Side-chain swaps in an antibody Fv against a Lactobacillales phage replication protein

The starting design was an antibody Fv set against the N-terminal segment and neighbouring helices of a phage replication protein from Lactobacillales. All structures and binding effects were computed rather than measured.

Target: MAITVKKELFMLALVTEPNVRKAYEKANISNNTAYKWLNDKEFQSAFTQFKREMMRATTARLQSHTTNAVDVLSKIMVDENAPANARVQSVRTILEYAYKGIELEDISERVERLERNLINDD

Starting design: VH: QVQLQESGAEVMKPGASVKISCKATGYTFTKYAMEWVKQRPGHGLEWIGEIDPKDGSAYYNEKFKGKATFTADTSSNTAYMQLSSLTSEDSAVYYCARFQFGNWYWGQGTTLTVSS VL: DIELTQSPATLSVTPGDSVSLSCRASQSVSNYLHWYQQKSHESPRLLIKYATQSISGIPSRFSGSGSGTDFTLSINSVETEDFGMYFCQQIYDDVLTFGGGTKLEIK

In silico complex, binder last:
Amino acid sequence: MAITVKKELFMLALVTEPNVRKAYEKANISNNTAYKWLNDKEFQSAFTQFKREMMRATTARLQSHTTNAVDVLSKIMVDENAPANARVQSVRTILEYAYKGIELEDISERVERLERNLINDD
Amino acid sequence: QVQLQESGAEVMKPGASVKISCKATGYTFTKYAMEWVKQRPGHGLEWIGEIDPKDGSAYYNEKFKGKATFTADTSSNTAYMQLSSLTSEDSAVYYCARFQFGNWYWGQGTTLTVSS
Amino acid sequence: DIELTQSPATLSVTPGDSVSLSCRASQSVSNYLHWYQQKSHESPRLLIKYATQSISGIPSRFSGSGSGTDFTLSINSVETEDFGMYFCQQIYDDVLTFGGGTKLEIK
């Protein structure tokens, strides 16, 4: 089954609409066509890849807000007039995610190194 | 390298029909739909629709149902769009194209002139 | 159909200027909007997908922002190779639609 614009629009509708019926109505395809595609292995593979790309985009949007979130926490942390519990929670949050970020970067570098080694062994 | 080679420019009279060809090279023809796009000066780009060359199924933008008809020949890796009952509104540049998750590959365009 | 309105139609600048191109949708398309550069006789080049997502191989001076109905493509420090047509395209509903384009030209 070929990759088509209509299939891409249906994939988008599947992740944005509450159910399959709303999805194929939005993409303007028939019930029979929608379920034919959902049961097709090539469609299922393309849909899995599409969902991975969408998750990557969502993660990037969340990461782009991280600088603003850190700025807010930093302002509370150093504000002598803020409630003490808010200041403590701001410190805890900054430290907790800083360590998680370091751990994730270490894992990512190890994965990239392994991937390069597999490609270069060809 | 994906390459889409369209047929040459056409001059037609109102009421006639025309068939534009698009030969694909550089990829597996049946793996991707062929898209068709209309470009008129001052009106921008319009997606006409697509054909799945593996099974011949086609989807048309409602604006072009009855106007455009798509076919594909897998033995020659060539897609076709027929435009019927031509009017001056059909004068445009027509592109065949491949679209995959945001990536476009366009033919060189076929200029159609419909003059009375 | 979802109508995409781009402004300005033409933008004349000197290399080194920073510019912003606008795309406004007639109804919300969430973040399902792509930005393209098209030079004469070439296929459109994908610059930004899903409103804000950068594309490998595209210079970092290109960035996208916005969601819903109002979208912006920003080019920091325009280079001579950036002159050409820019258009947005939605991938939200049952058909593809395109903006009318913004021509970026040398002043």

Heavy- and light-chain residues carry the prefixes H: and L:, target residues carry none, and numbering is sequential along each chain. H:Lys31 and H:Ala33 paired backbone to backbone with Ile3, H:Phe99 lay against Val5 and Glu8, and light-chain tyrosines covered Leu12, Met54 and Ala57.

Round 1. The swaps were H: aspartate 55 to glutamate, L: tyrosine 32 to asparagine and L: tyrosine 50 to leucine. The aspartate had grazed Lys36, L:Tyr32 had covered Leu12, Thr16 and Met54, and L:Tyr50 had covered Met54 and Ala57. Predicted binding dropped. Both light-chain replacements reached only Leu12, so lost helix coverage may have outweighed a new salt bridge from L:Asp94 to Lys6.

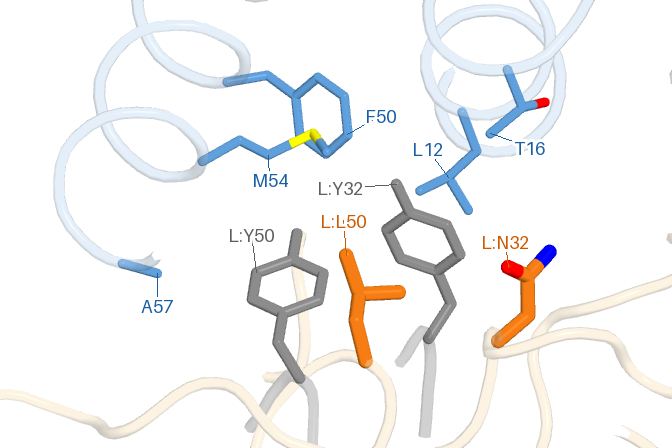
L: tyrosine 32 to asparagine and L: tyrosine 50 to leucine near Leu12 and Met54, with old side chains gray, new ones orange and target residues blue. Only one of the repeated predictions is pictured each time, with dashes for its possible hydrogen bonds; some don't hold up in repeat predictions, and the text doesn't count them.

Round 2. H: lysine 31 to phenylalanine and H: alanine 33 to aspartate altered the Ile3 partners, and H: phenylalanine 99 to serine removed the ring beside Val5 and Glu8. The combination was predicted to be highly detrimental. No reliable pose emerged, leaving the cause unresolved.

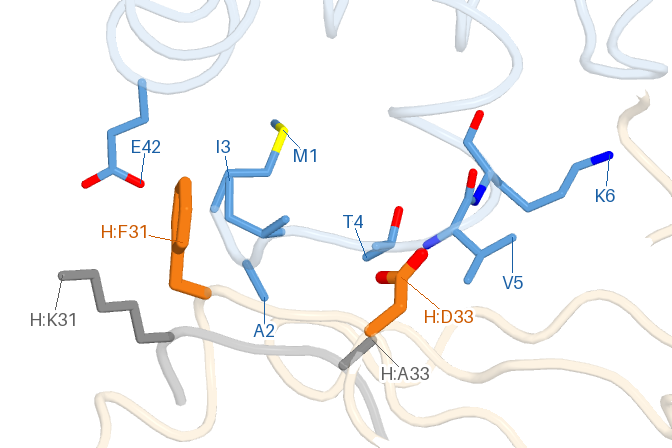
H: lysine 31 to phenylalanine and H: alanine 33 to aspartate near Ile3 and Thr4, laid onto the earlier pose.

Round 3. The swaps were H: tyrosine 32 to leucine, H: lysine 54 to aspartate and L: asparagine 31 to aspartate. The tyrosine had rested on Ile3, while the others had brushed Met1 and Arg61, respectively. They made the modelled Fv bind better and were carried forward. The pose shifted: H:Asp54 hydrogen-bonded to the Met1 backbone, H:Gly102 bonded to Glu8, and H:Trp104 met Val5. These gains plausibly offset the like charges of H:Asp54 and nearby Glu42.

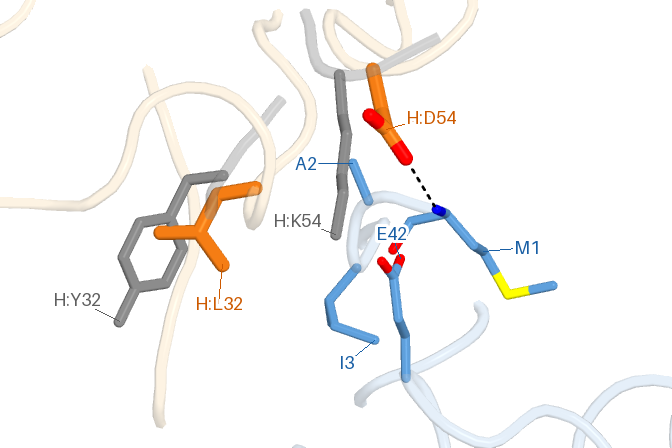
H: lysine 54 to aspartate and H: tyrosine 32 to leucine near Met1, Ile3 and Glu42, with the old binder laid onto the new pose.

Round 4. H: lysine 31 to tryptophan and H: alanine 33 to phenylalanine, both beside Ile3, accompanied L: isoleucine 91 to tryptophan, at a contact with Val5 and Leu9. Computed affinity went down sharply. The complex could not be placed reliably, perhaps because the large rings crowded the target's N-terminal segment.

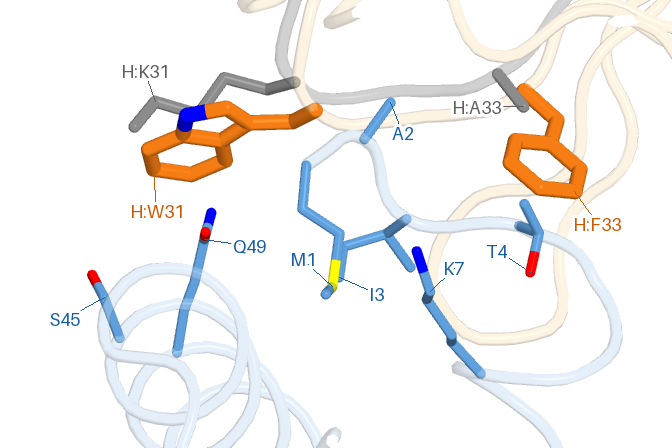
H: alanine 33 to phenylalanine and H: lysine 31 to tryptophan near Ile3 and Thr4, laid onto the earlier pose.

Round 5. The swaps were H: aspartate 54 to arginine, L: tyrosine 50 to isoleucine and L: isoleucine 91 to leucine. The aspartate had held Met1, the tyrosine now covered Leu9 and Leu12, and the isoleucine had touched Val5 and Leu9. Versus the best design so far, this was predicted to be the weaker binder. H:Arg54 formed a salt bridge with Glu42, which apparently did not compensate for losing the Met1 bond and position 50's packing on Leu9.

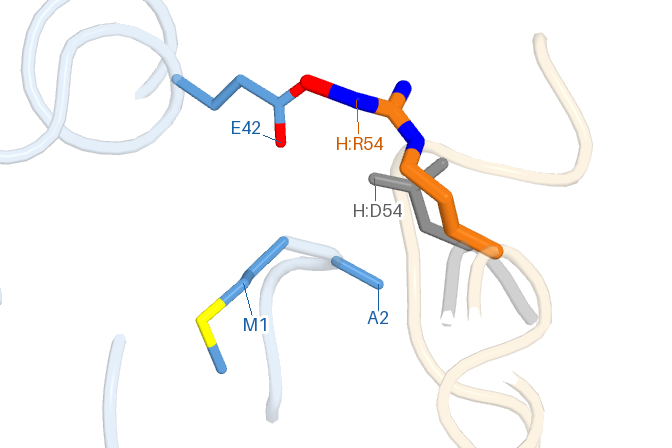
H: aspartate 54 to arginine near Met1 and Glu42.

Round 6. H: aspartate 52 to threonine, H: aspartate 54 to arginine and H: glycine 102 to alanine altered the hydrogen-bond partners of Ala2, Met1 and Glu8, respectively. The variant greatly reduced predicted binding. No dependable pose was found, possibly because several anchors were disturbed together.

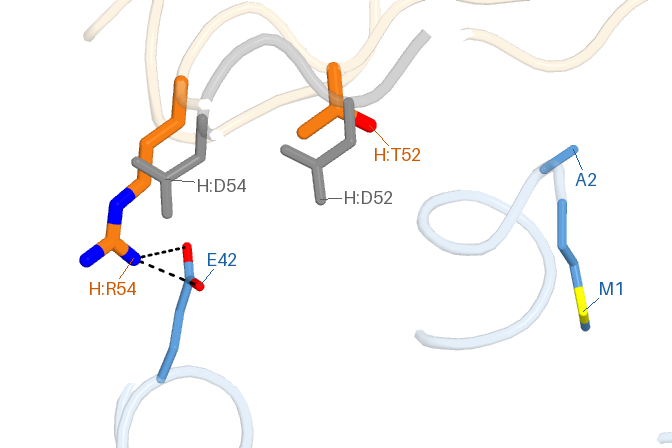
H: aspartate 54 to arginine and H: aspartate 52 to threonine near Met1, Ala2 and Glu42.

Round 7. The swaps were L: tyrosine 32 to leucine, L: isoleucine 91 to leucine and L: aspartate 93 to tryptophan. The tyrosine had lain on Leu9 and Lys26, the isoleucine on Val5 and Leu9, and the aspartate had skimmed Lys6. Modelled binding rose, and all three were kept. L:Leu32 retained Leu9, while the other two touched the target only lightly. The benefit may have been indirect, as L:Tyr92 gained a backbone hydrogen bond to Asn28 and L:Leu96 settled against Val5.

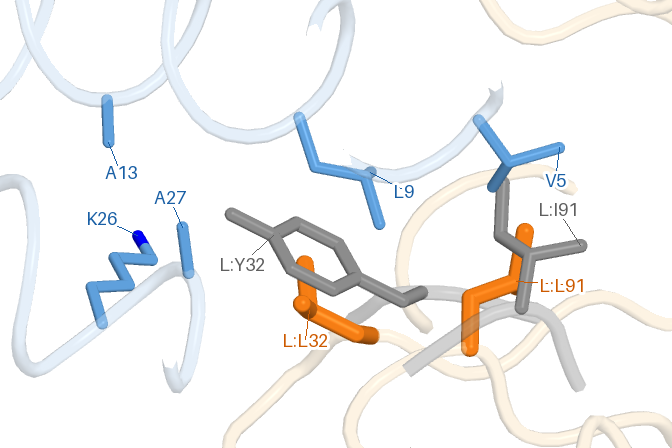
L: tyrosine 32 to leucine and L: isoleucine 91 to leucine near Val5, Leu9 and Lys26.

Round 8. The swaps were H: threonine 30 to phenylalanine, H: tryptophan 104 to methionine and L: aspartate 31 to leucine. The threonine had grazed Met1 and Ala2, the tryptophan had covered Val5, and the aspartate had come to form a salt bridge with Lys26. They were predicted to be strongly detrimental. The pose moved, L:Leu31 met Ala57 and Arg61, and H:Met104 made no stable contact. Losing both the salt bridge and the Ile3 pairing probably contributed.

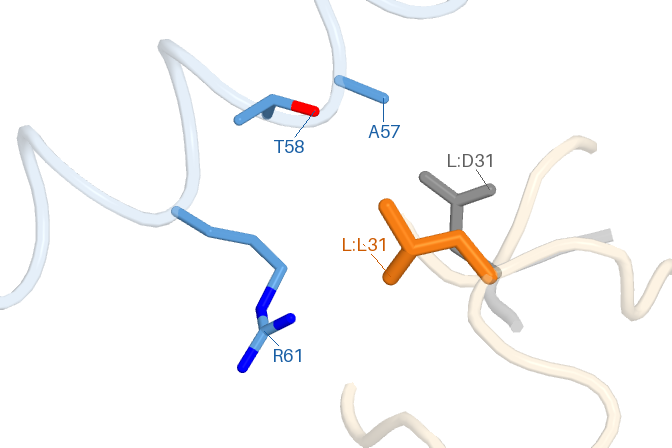
L: aspartate 31 to leucine near Ala57 and Arg61, with the old binder laid onto the new pose.

Round 9. H: threonine 30 to isoleucine, H: lysine 31 to tryptophan and H: alanine 33 to methionine enlarged residues running alongside Met1 to Thr4. They made the Fv bind much worse in the model. No credible pose resulted, again suggesting little spare room there.

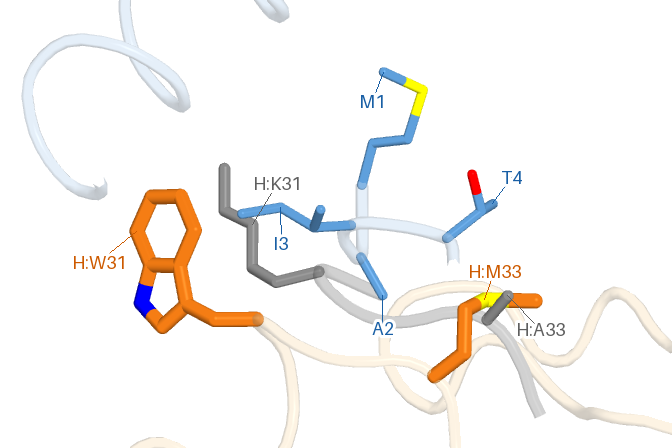
H: alanine 33 to methionine and H: lysine 31 to tryptophan near Ile3 and Thr4.

Round 10. The swaps were H: lysine 31 to phenylalanine, H: phenylalanine 99 to valine and H: phenylalanine 101 to arginine. The old residues had contacted Ile3, then Val5 and Glu8, then Glu8, Phe50 and Glu53, respectively. Expected affinity fell steeply. The Ile3 pairing survived and H:Arg101 formed a salt bridge with Glu53, but packing on Phe50 disappeared and H:Val99 scarcely reached Val5. Weaker hydrophobic contact was a likely cause.

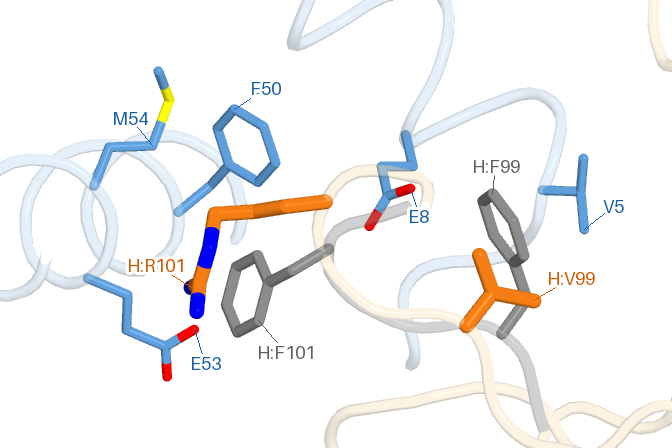
H: phenylalanine 101 to arginine and H: phenylalanine 99 to valine near Val5, Phe50 and Glu53.

Round 11. The swaps were H: glutamine 100 to tyrosine, L: tyrosine 50 to leucine and L: tyrosine 92 to serine. The glutamine had brushed Glu8, L:Tyr50 had covered Leu9 and Leu12, and L:Tyr92 had engaged Lys6, Glu25, Lys26 and Asn28. The variant was predicted to be by far the weaker binder. L:Ser92 kept only the backbone bonds to Lys6 and Asn28, and L:Leu50 merely skimmed Leu12, suggesting that the smaller side chains left too much uncovered.

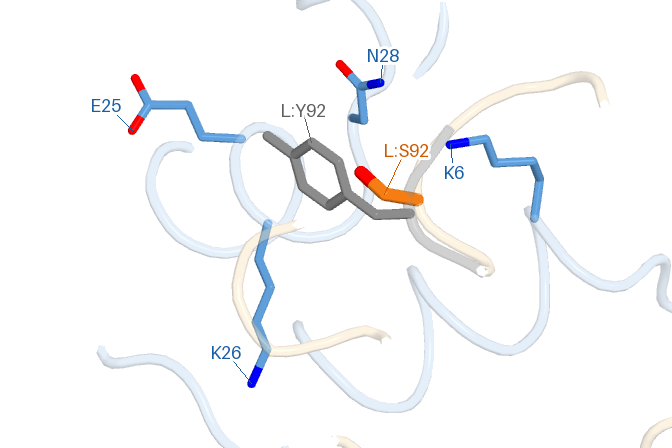
L: tyrosine 92 to serine near Lys6, Glu25, Lys26 and Asn28.

Round 12. H: lysine 31 to arginine and H: alanine 33 to valine, the Ile3 partners, were combined with H: phenylalanine 101 to tyrosine, beside Glu8, Phe50 and Glu53. Together they markedly reduced computed binding. All three kept their contacts, and small packing losses elsewhere, at Thr4 and Val5, hardly explained so large a drop.

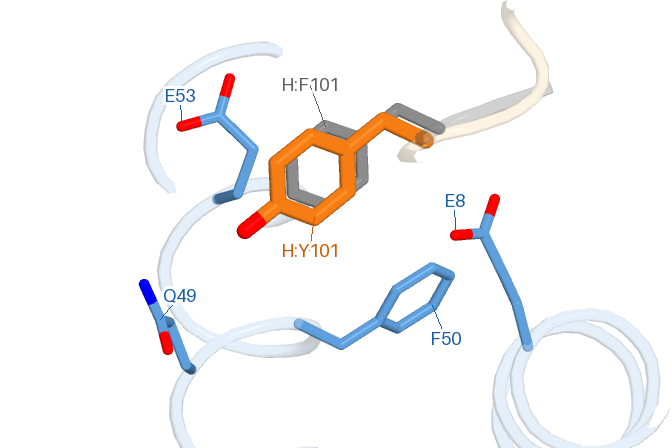
H: phenylalanine 101 to tyrosine near Glu8, Phe50 and Glu53.

Round 13. The swaps were H: alanine 33 to lysine, H: proline 53 to glycine and L: serine 30 to proline. The alanine had held Ile3 and Thr4, while the others had grazed Ala2 and Lys26, respectively. Predicted binding dropped heavily. H:Lys33 still touched Thr4, but the pose shifted and the bonds to Ile3 and Ala2 vanished, possibly because the long side chain displaced that segment.

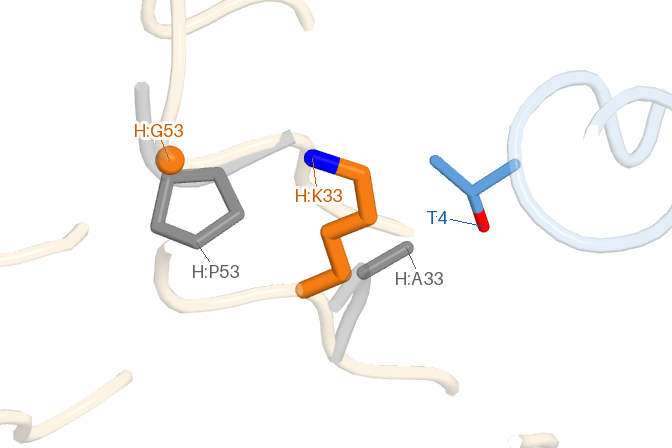
H: alanine 33 to lysine and H: proline 53 to glycine with Thr4, the old binder laid onto the new pose.

Round 14. The swaps were H: lysine 31 to serine, L: leucine 32 to tyrosine and L: tyrosine 50 to arginine. The lysine had paired with Ile3, the leucine had touched Leu9, and the tyrosine Leu9 and Leu12. They were predicted to be very unfavorable. H:Ser31 preserved the pairing, but in a shifted pose both light-chain residues left Leu9 and H:Gly102 released Glu8. A charged arginine probably suited the leucine patch poorly.

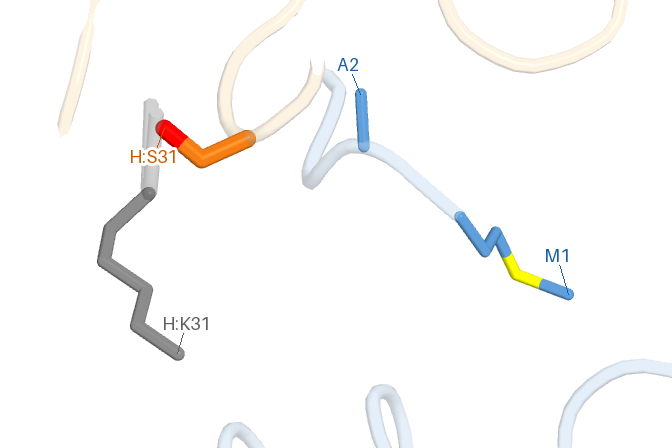
H: lysine 31 to serine near Met1 and Ala2.

Round 15. H: threonine 30 to tyrosine and H: aspartate 54 to lysine, both beside Met1, accompanied H: phenylalanine 99 to alanine, beside Val5 and Glu8. They made modelled binding far worse. No trustworthy pose emerged, though removing the Met1 anchor and the ring on Val5 could both have contributed.

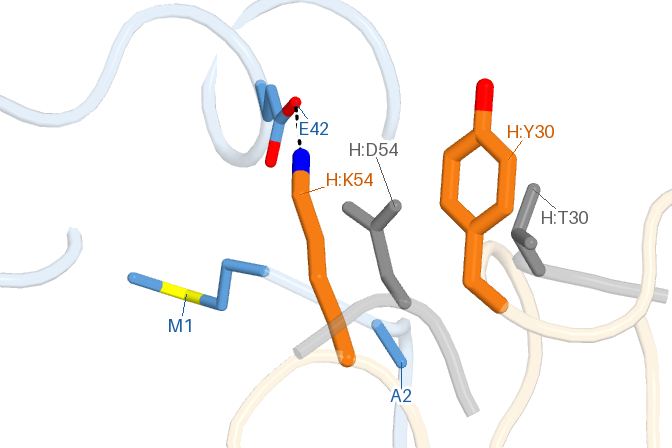
H: aspartate 54 to lysine and H: threonine 30 to tyrosine near Met1, Ala2 and Glu42.

Round 16. The swaps were H: proline 53 to valine, H: phenylalanine 101 to leucine and H: tryptophan 104 to phenylalanine. The proline had brushed Ala2, the phenylalanine had engaged Glu8, Phe50 and Glu53, and the tryptophan had covered Val5. Predicted affinity went up, and the swaps were kept. All these contacts persisted, H:Leu101 also reached Met54, and H:Glu50 regained a hydrogen bond to the Val5 backbone. The smaller hydrophobic residues may have allowed closer seating.

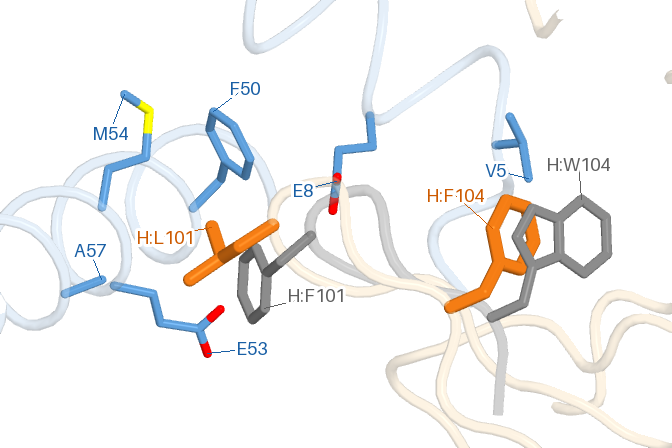
H: phenylalanine 101 to leucine and H: tryptophan 104 to phenylalanine near Val5, Phe50 and Met54.

The best design overall combined the swaps of rounds 3, 7 and 16. It had a confidently modelled interface and was predicted to bind far better than the start.

Final design: VH: QVQLQESGAEVMKPGASVKISCKATGYTFTKLAMEWVKQRPGHGLEWIGEIDVDDGSAYYNEKFKGKATFTADTSSNTAYMQLSSLTSEDSAVYYCARFQLGNFYWGQGTTLTVSS VL: DIELTQSPATLSVTPGDSVSLSCRASQSVSDLLHWYQQKSHESPRLLIKYATQSISGIPSRFSGSGSGTDFTLSINSVETEDFGMYFCQQLYWDVLTFGGGTKLEIK

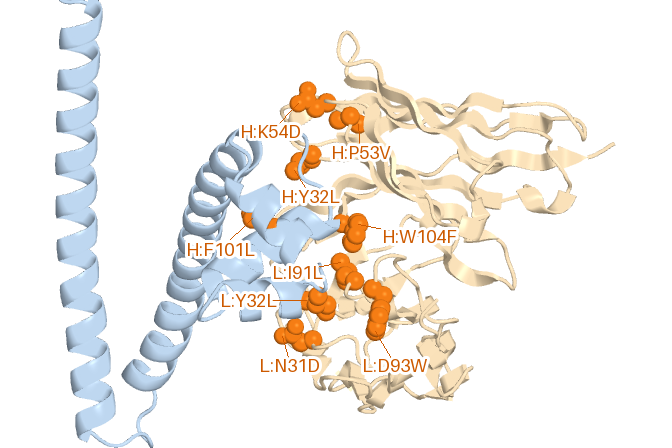
The final complex, with the target pale blue, the binder pale orange and side chains differing from the start as orange spheres.

Because swaps always came in groups, preferences at single positions remained inferences. The predictions favored a close hold on the target's N-terminal backbone, with H:Asp54 at Met1, H:Asp52 at Ala2, H:Lys31 and a small H:Ala33 at Ile3, and H:Glu50 at Val5. They also favored hydrophobic cover on the helices: aromatic H:Phe99 and H:Phe104 on Val5, H:Leu101 on Phe50 and Met54, L:Leu32 on Leu9, and L:Tyr50 on Leu9 and Leu12. Backbone bonds from H:Leu101 and H:Gly102 to Glu8, the L:Asp31 salt bridge with Lys26, and L:Tyr92 against Lys6 and Asn28 completed the core of the site.

The predictions disfavored every variant that replaced H:Lys31 or L:Tyr50, enlarged H:Ala33, shrank H:Phe99 or made H:Asp54 basic. Variants that gained a salt bridge to Glu42 or Glu53 while giving up a backbone bond or hydrophobic packing were also predicted to bind worse.